The target is a SiaC family regulatory phosphoprotein domain-containing protein from an unclassified Bacteroidota bacterium (the sequence may cover just one of its domains).

Target sequence: MRKLIIDQTLNSPRVIFDPEINRFEISGESRPSDVATFYLEILKWFDDYASYLNKSQELKEPVVFNFDLEYFNSSSAKYILDFVKQIGDVRSKGKNLAIKWHYDKDDLDMLQVGHEMSKISRTPFDYVQKDIE

Starting antibody Fv, with heavy and light chains each numbered sequentially: VH: DVQLQESGPSLVKPSQTLSLTCSVTGDSISIGILSWIRKFPGNRLEYMGYVKRSGRTYYNPSLKSRISITRDTSKNQYYLDLNSVTTEDTATYYCANLSRGYWGQGTLVTVSA VL: DIVLTQSPATLSVTPGNSVSLSCRASQSVDFFLHWYQQKSHESPRLLIKYTSELASGIPSRFSGSGSGTDFTLSINSVETEDFGMYFCQQRNYRHYTFGGGTKLEIK

Predicted structure:
Amino acid sequence: MRKLIIDQTLNSPRVIFDPEINRFEISGESRPSDVATFYLEILKWFDDYASYLNKSQELKEPVVFNFDLEYFNSSSAKYILDFVKQIGDVRSKGKNLAIKWHYDKDDLDMLQVGHEMSKISRTPFDYVQKDIE
Amino acid sequence: DVQLQESGPSLVKPSQTLSLTCSVTGDSISIGILSWIRKFPGNRLEYMGYVKRSGRTYYNPSLKSRISITRDTSKNQYYLDLNSVTTEDTATYYCANLSRGYWGQGTLVTVSA
Amino acid sequence: DIVLTQSPATLSVTPGNSVSLSCRASQSVDFFLHWYQQKSHESPRLLIKYTSELASGIPSRFSGSGSGTDFTLSINSVETEDFGMYFCQQRNYRHYTFGGGTKLEIK
């Protein structure tokens, strides 16, 4: 299964989806100038990965998608929700996938966005408060 | 409980730098995000920016060339510097943790020759 | 920038009557709309967070409603301590903005 590596820019997040080392992270800031092109690459990769999981042996370890976004605009939020829904769909079919939603201390708006996305997608999240010294 | 207190000069001359301190006291609860907000004469509120405990900052684009927000976590103090002030910068300045609703009492800064 | 337009600019009311204050956003802020009260010589006081959630210690005569672009703060049976300025604030977009305020004054 191919990995997806996208370098961070000022306007777009870093993506590291690497099944070989069980590492699935999206981090940074999301306000890309071409939001569709950026997120459709992620959604296409996940479609391929979901197909791969259907043909593969049962996962021995949880696959955890880490959402560690500092900020995202409303157009990004639509695609992030689509991605979360797709993860939730695969999870509902019995695959051991999970979502960790990261937020900074006192960034209760980001925490609240996570709660709303979890509710809309009907997919449970684990929430991780970042403690940065 | 957490208490916020602004301090600094009440009068600054045009072209100088306005420098304010926000001191955080109370229980051992640390502040993760500290914001600066100002209120102009006529009751208009303007969000100026924030600094996170990590040191990451965000500044209002209208101020980006003049503003600096910093912190000293060992002192539980947060700082606002606004360069090259004019009389239009006359306002009451607040530090706040917006998500928890904690605000300082505010300090009036007058910019006048 | 997201502009928040509050109306009316001034609202005169006899204590005991109920009032509604309007905040309209230039584009959707979803439910990330907050309300503050500010009395003379005081700091802003958080009243309502996320459209309708009462902040800690706020009397139940305050309530908030709305979504997207249109929001309302309601005060049932206004008390003399309620007079002052009321501001809405959005935090759905990084450049957070405040409304221009509504002054609530005694009739």

All structures and changes in binding described here are computational predictions, not laboratory measurements.

## Variant 1: light Y93L

Light Y93L, in CDR-L3 of the starting design, is predicted to be helpful. The tyrosine lies against target S74 and hydrogen bonds to it, whereas the leucine only grazes target Y71 and S74. Elsewhere, heavy R53 comes to rest against target E133, though also near the positively charged K105. The local contacts do not explain the gain; a smaller side chain may let the antibody settle more comfortably. This variant becomes the template, the best design so far, on which further substitutions are made and against which they are compared.

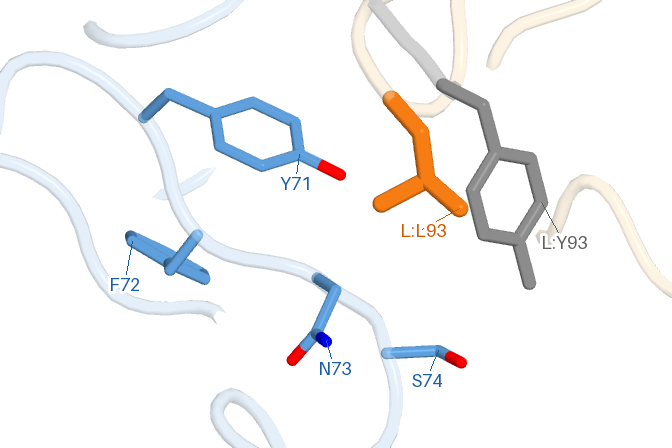
Light Y93L beside target Y71, F72, N73 and S74, with the old side chain in gray, the new one in orange and target residues in blue. Each close-up shows one of several predicted models, with close polar atoms joined by dashes; some don't hold up in repeat predictions, and the text doesn't count them.

## Variant 2: heavy I33Q and light L93Y

Combining heavy I33Q with light L93Y gives much lower predicted affinity, and the complex cannot be modelled reliably. In the template, heavy I33 of CDR-H1 rests against target D106 and D107. Because L93Y merely restores the starting tyrosine, which is compatible with a defined interface, the glutamine is the likelier cause. A flexible, polar side chain may be a poor replacement for the compact shape of isoleucine. The template is unchanged.

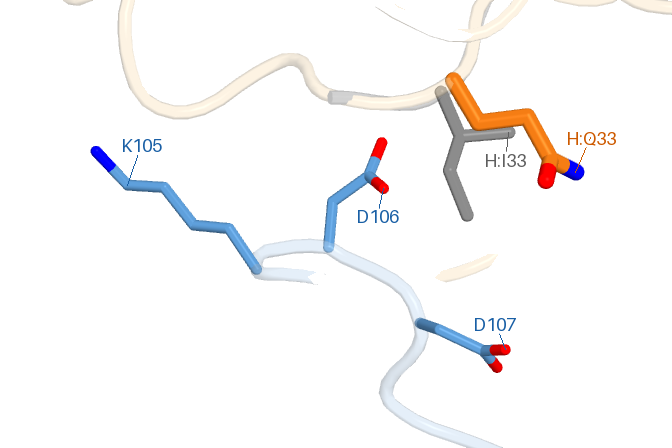
Heavy I33Q with target K105, D106 and D107.

## Variant 3: heavy R53L

Heavy R53L, in CDR-H2, is predicted to be harmful. The arginine forms a salt bridge with target D131 and contacts E133, despite its proximity to K105. Leucine instead lies against target D106 and I132, and its backbone hydrogen bonds to D106. The antibody repositions, and heavy G32, N97 and S99 lose their hydrogen bonds to D106. Removing the repulsion from K105 apparently does not make up for these losses and that of the salt bridge, so R53 is retained.

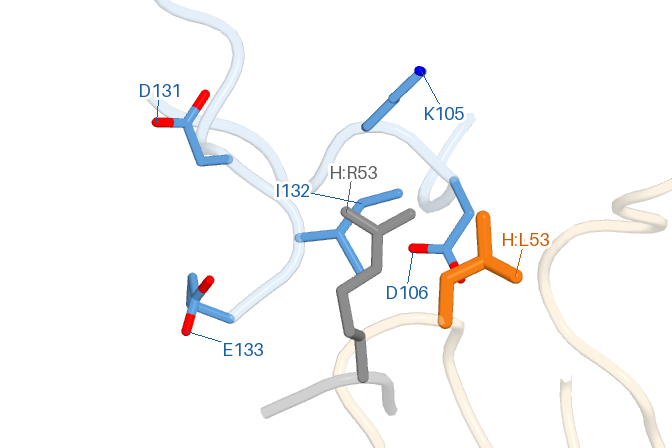
Heavy R53L among target K105, D106, D131, I132 and E133.

## Variant 4: heavy S30F and R56K

Predicted affinity falls sharply with heavy S30F and R56K together, and no dependable binding arrangement emerges. In the template, S30 of CDR-H1 just reaches target K105 and D106, while R56 of CDR-H2 lies against target E70 in a salt bridge. Phenylalanine adds bulk beside a charged loop, and lysine keeps the positive charge but offers fewer hydrogen-bonding options than arginine. Either could be responsible, and neither is kept.

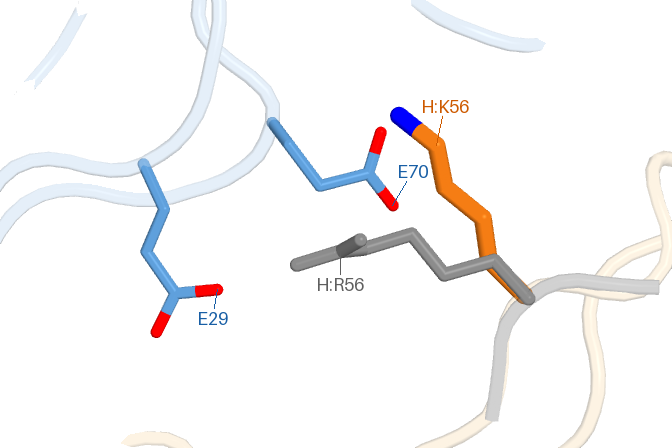
Heavy R56K near target E29 and E70, with the variant superimposed on the template's pose.

## Variant 5: heavy I33E and light R94Y

The pairing of heavy I33E and light R94Y is predicted to be very harmful. The model no longer places the antibody with any certainty. I33E introduces a negative charge where isoleucine meets target D106 and D107. R94Y, in CDR-L3, removes an arginine that pairs with target E29 and lies against Y71. Both substitutions plausibly worsen the match to an acidic surface, although their effects cannot be separated. The template stands.

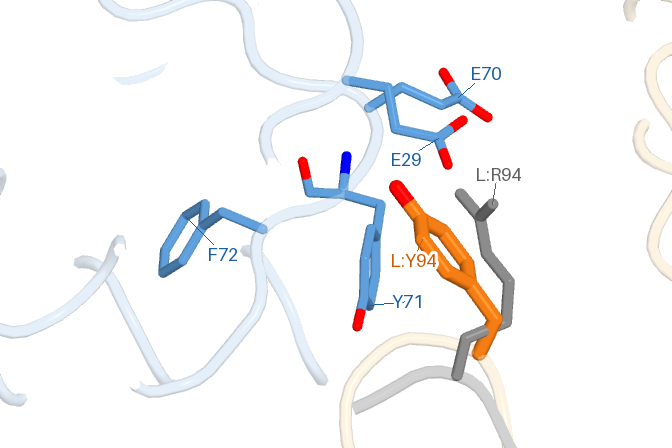
Light R94Y with target E29, E70, Y71 and F72, shown with the variant overlaid on the template's pose.

## Variant 6: heavy R53Y

With heavy R53Y alone, predicted affinity is far lower. The arginine's contacts with target D131 and E133 give way to a complex too uncertain to interpret. Both leucine and tyrosine remove the positive charge, suggesting that it matters beside these acidic residues; the rigid ring may also be harder to accommodate. The arginine stays.

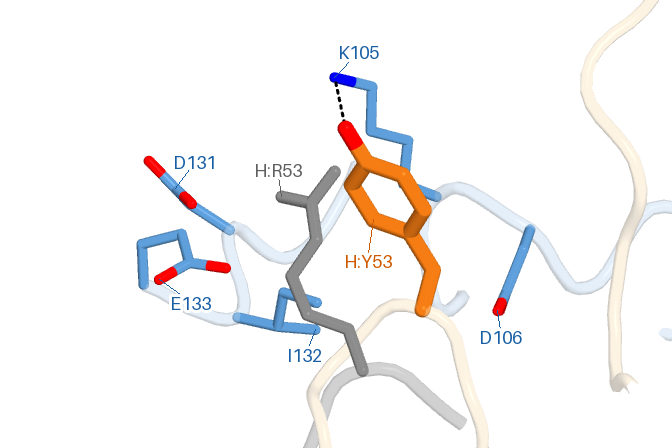
Heavy R53Y with target K105, D106, D131, I132 and E133.

## Variant 7: heavy S99W and light R94V

Heavy S99W plus light R94V is expected to be strongly harmful, and yields no trustworthy model of the complex. In the template, heavy S99 of CDR-H3 hydrogen bonds to the backbone of target D106 and touches L108, a setting that tryptophan could crowd. Valine at light 94 cannot form the salt bridge to target E29. Both variants lacking R94 fare badly, but each carries another substitution, so the arginine's own contribution remains uncertain. Both substitutions are discarded.

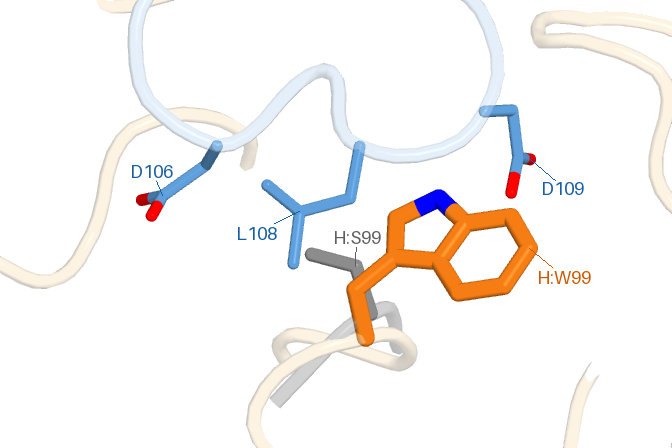
Heavy S99W beside target D106, L108 and D109, with the variant aligned to the template's pose.

## Variant 8: light V29I and D30L

Light V29I and D30L, both in CDR-L1, together give higher predicted affinity. Neither original residue contacts the target consistently. Now I29 brushes target S74, and L30 lies against the helical residues A77 and K78, where leucine suits the alanine methyl group and the aliphatic part of lysine.

The antibody also moves: light F31 reaches target I120, and light F32 settles against S74 and A77. Meanwhile, heavy G32 loses its backbone hydrogen bond to target D106, heavy K52 its salt bridge to E70, and heavy R53 its contact with E133. Broader nonpolar contact with the helices probably outweighs these losses, though the gain belongs to the pair. Both substitutions enter the template.

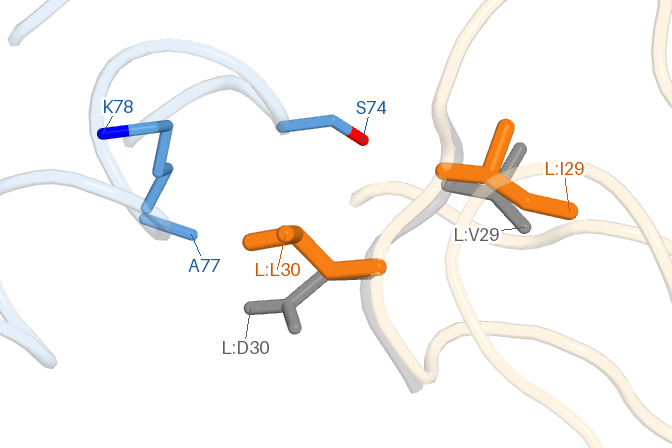
Light D30L and V29I with target S74, A77 and K78, with the previous binder superimposed on the new pose.

## Variant 9: heavy K52H and light N92L

A large drop in predicted affinity follows heavy K52H with light N92L. In CDR-H2, the lysine's marginal contact with target D106 and D107 becomes an equally marginal histidine contact with D104. In CDR-L3, N92 skims target Y71, F72 and S74; leucine extends this to N73 and V113 without fitting closely.

Heavy R56 gains contact with target E70, but light F32 leaves S74, and light Y50 leaves V113 and E116. The largely neutral histidine may weaken attraction to the acidic loop, or the leucine may disturb neighboring aromatic residues. Neither is carried forward.

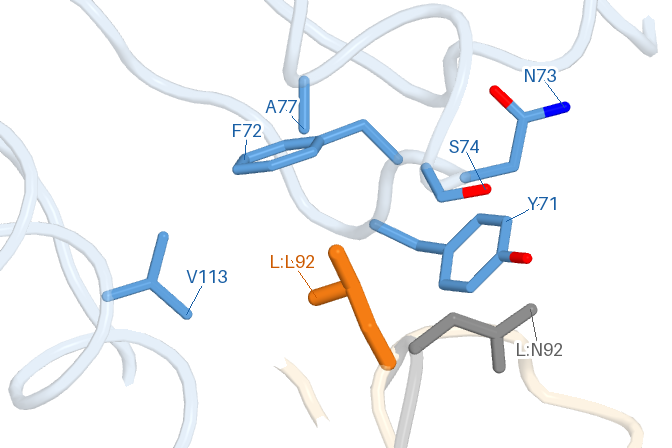
Light N92L with target Y71, F72, N73, S74, A77 and V113.

## Variant 10: light Y50R

Predicted affinity is lower for light Y50R, in CDR-L2. The tyrosine covers target Q112, V113 and E116 along a helix. Arginine still contacts Q112 and E116 and forms a salt bridge with the latter, but it misses V113. Light N92 gains contact with target N73, while light E53 loses its hydrogen bond to Q112. The broad ring seems to be worth more here than an added charge pair, and Y50 remains.

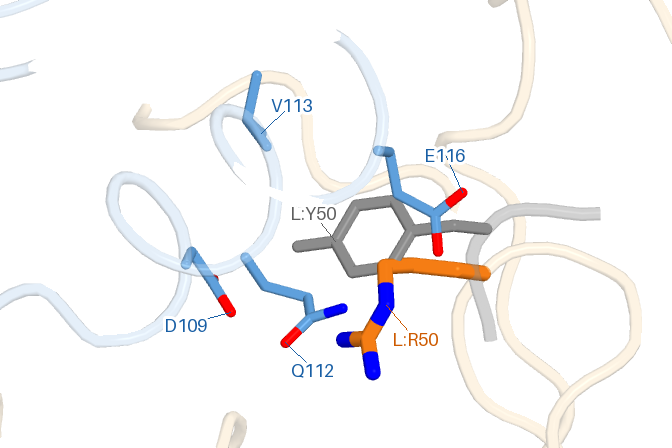
Light Y50R facing target D109, Q112, V113 and E116.

## Variant 11: light F32Y

Light F32Y, in CDR-L1, is predicted to be highly harmful. Phenylalanine sits against target S74, A77 and V113, of which tyrosine keeps only V113. Light L30 also loses target K78, and light Y50 loses V113 and E116. New contacts from heavy K52 and R56 to target E70, and from heavy S54 to I132, do not compensate. The site probably has no room or suitable partner for the added hydroxyl. The template keeps F32.

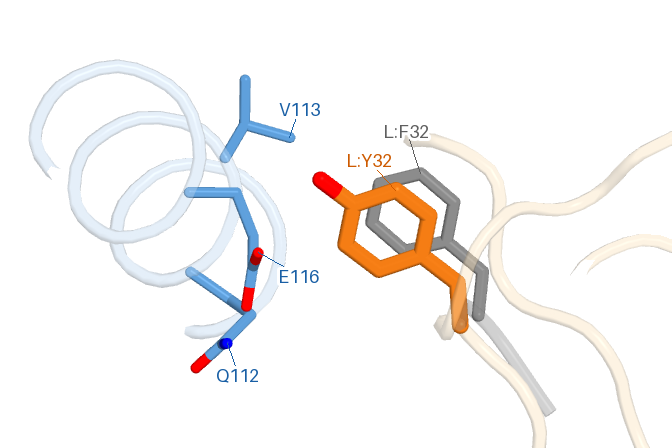
Light F32Y near target Q112, V113 and E116, with the previous binder overlaid on the new pose.

## Variant 12: heavy G32L

Heavy G32L, in CDR-H1, raises predicted affinity. The glycine has only glancing contact with target D106, and the leucine has no persistent target contact at all. Elsewhere, light L93 gains contact with target V113, and light E53 loses its hydrogen bond to Q112. These changes offer no clear explanation, although replacing glycine could stiffen the loop. G32L joins the template.

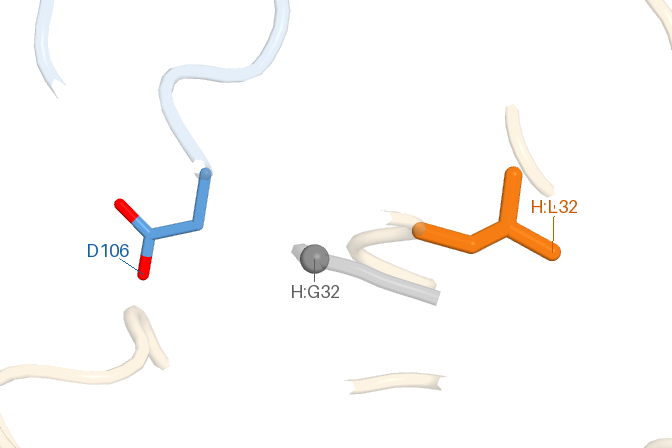
Heavy G32L with target D106.

## Variant 13: light F32V and N92W

Together, light F32V and N92W leave predicted affinity much lower. Valine loses the phenylalanine's contacts with target S74, A77 and V113. N92, which in this template contacts target N73 and hydrogen bonds to S74, gives way to a tryptophan that spans F72, N73, S74 and A77 and hydrogen bonds to the F72 backbone.

Heavy R56 gains contact with target E70, but light L30 loses A77 and K78, and heavy K52 loses D106. The tryptophan thus appears to occupy part of the phenylalanine's site without preserving the surrounding fit. The individual effects are unresolved, and the template is unchanged.

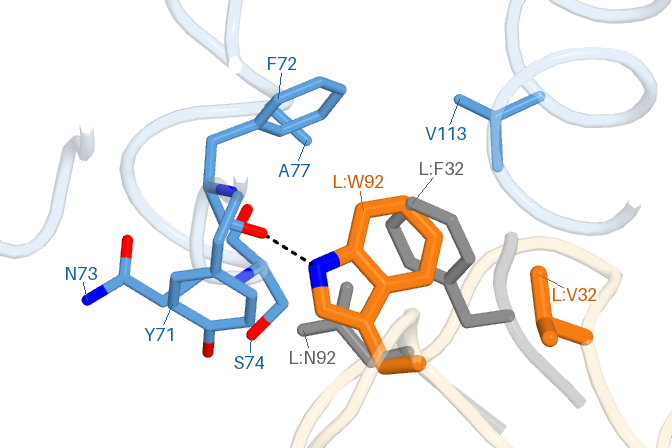
Light N92W and F32V with target Y71, F72, N73, S74, A77 and V113.

## Variant 14: heavy K52Q

On its own, heavy K52Q is predicted to be severely harmful. In the current template, the lysine forms a salt bridge with target D104 and rests against D106; glutamine makes no lasting contact. Heavy R53 picks up a salt bridge to D106 and contact with I132, while light L93 loses target M110 and V113. The result suggests that this acidic loop needs a positive charge at heavy 52, consistent with the variant carrying histidine. Glutamine is not adopted.

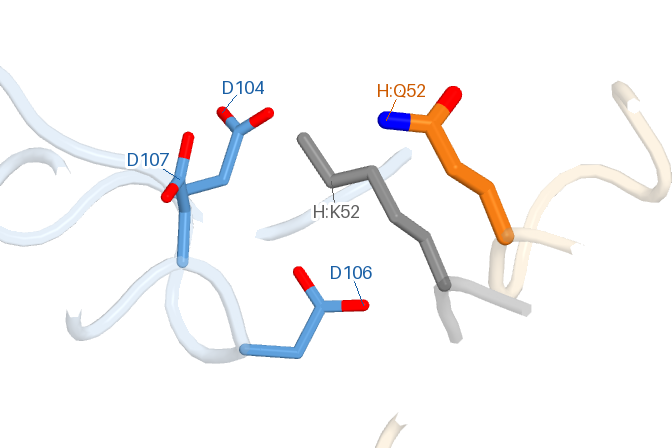
Heavy K52Q opposite target D104, D106 and D107.

## Variant 15: heavy K52R and light T51I

Predicted affinity is higher with heavy K52R and light T51I. Where lysine pairs with target D104, arginine forms salt bridges with D104, D106 and D107, its broad guanidinium group being well suited to clustered carboxylates. Light 51, in CDR-L2, has no consistent target contact as either residue, though light F31 gains contact with target V113. The arginine offers the more direct explanation, but an indirect contribution from the isoleucine cannot be excluded. Both are carried into the template.

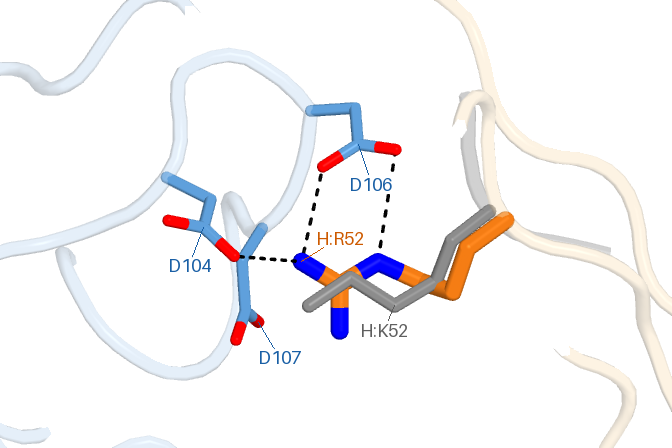
Heavy K52R with target D104, D106 and D107.

## Variant 16: heavy L98Q

Heavy L98Q, in CDR-H3, is predicted to be harmless, leaving modelled affinity about the same. Neither leucine nor glutamine engages the target consistently, which may explain why the change in polarity is tolerated. With no clear gain, the template retains L98.

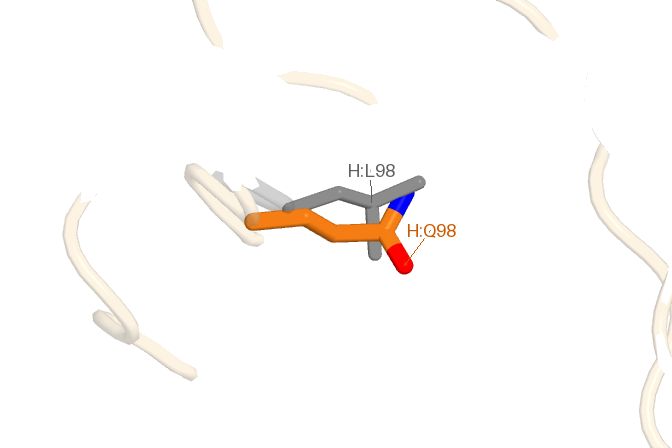
Heavy L98Q, with no target residue near enough to be shown.

## Resulting design and target preferences

The best design overall is variant 15, which carries heavy G32L and K52R and light V29I, D30L, T51I and Y93L. Its predicted affinity is far higher than that of the starting design, and its interface is modelled with confidence.

Final sequence: VH: DVQLQESGPSLVKPSQTLSLTCSVTGDSISILILSWIRKFPGNRLEYMGYVRRSGRTYYNPSLKSRISITRDTSKNQYYLDLNSVTTEDTATYYCANLSRGYWGQGTLVTVSA VL: DIVLTQSPATLSVTPGNSVSLSCRASQSILFFLHWYQQKSHESPRLLIKYISELASGIPSRFSGSGSGTDFTLSINSVETEDFGMYFCQQRNLRHYTFGGGTKLEIK

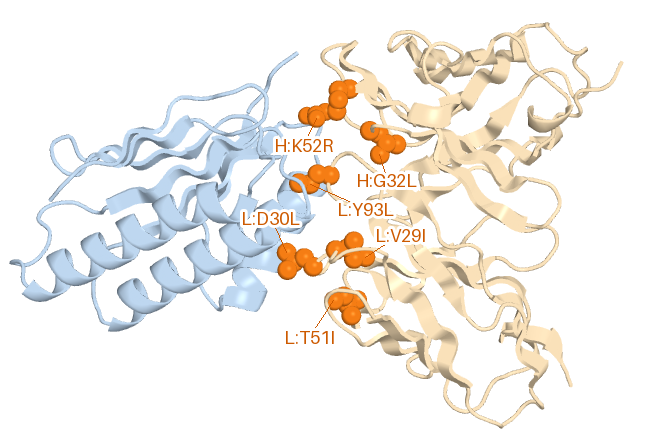
The whole final complex, with the target in pale blue, the binder in pale orange and side chains that differ from the start as orange spheres.

Against the target's acidic residues, the predictions favor positive side chains. Heavy R52 engages target D104, D106 and D107, and heavy R53 engages D106 and D131; every variant that neutralizes either position fares worse. Heavy R56, light R91 and light R94 pair with target E70, D109 and E29, respectively, although none is tested alone. Beside these charges, the models support keeping compact heavy I33 against target D106 and small, polar heavy S99 by D109.

Against the helices, the predictions favor closely fitting nonpolar and aromatic side chains on the light chain. L30 meets target A77 and K78; F31 spans V113, E116, M117 and I120; F32 fits against S74, A77 and V113; and Y50 covers Q112 and E116. Leucine is preferred to tyrosine at light 93, where it ultimately contacts target Y71, F72, D109, M110 and V113, while neighboring light N92 supplies a hydrogen bond to S74.

The clearest changes to avoid, on these predictions, are removing the charge at heavy 52 or 53, adding a hydroxyl to light F32, and trading the ring of light Y50 for arginine. Polar residues at heavy 33 and bulkier ones at heavy 30, heavy 99 or light 92 also look unfavorable, but that evidence comes only from paired substitutions.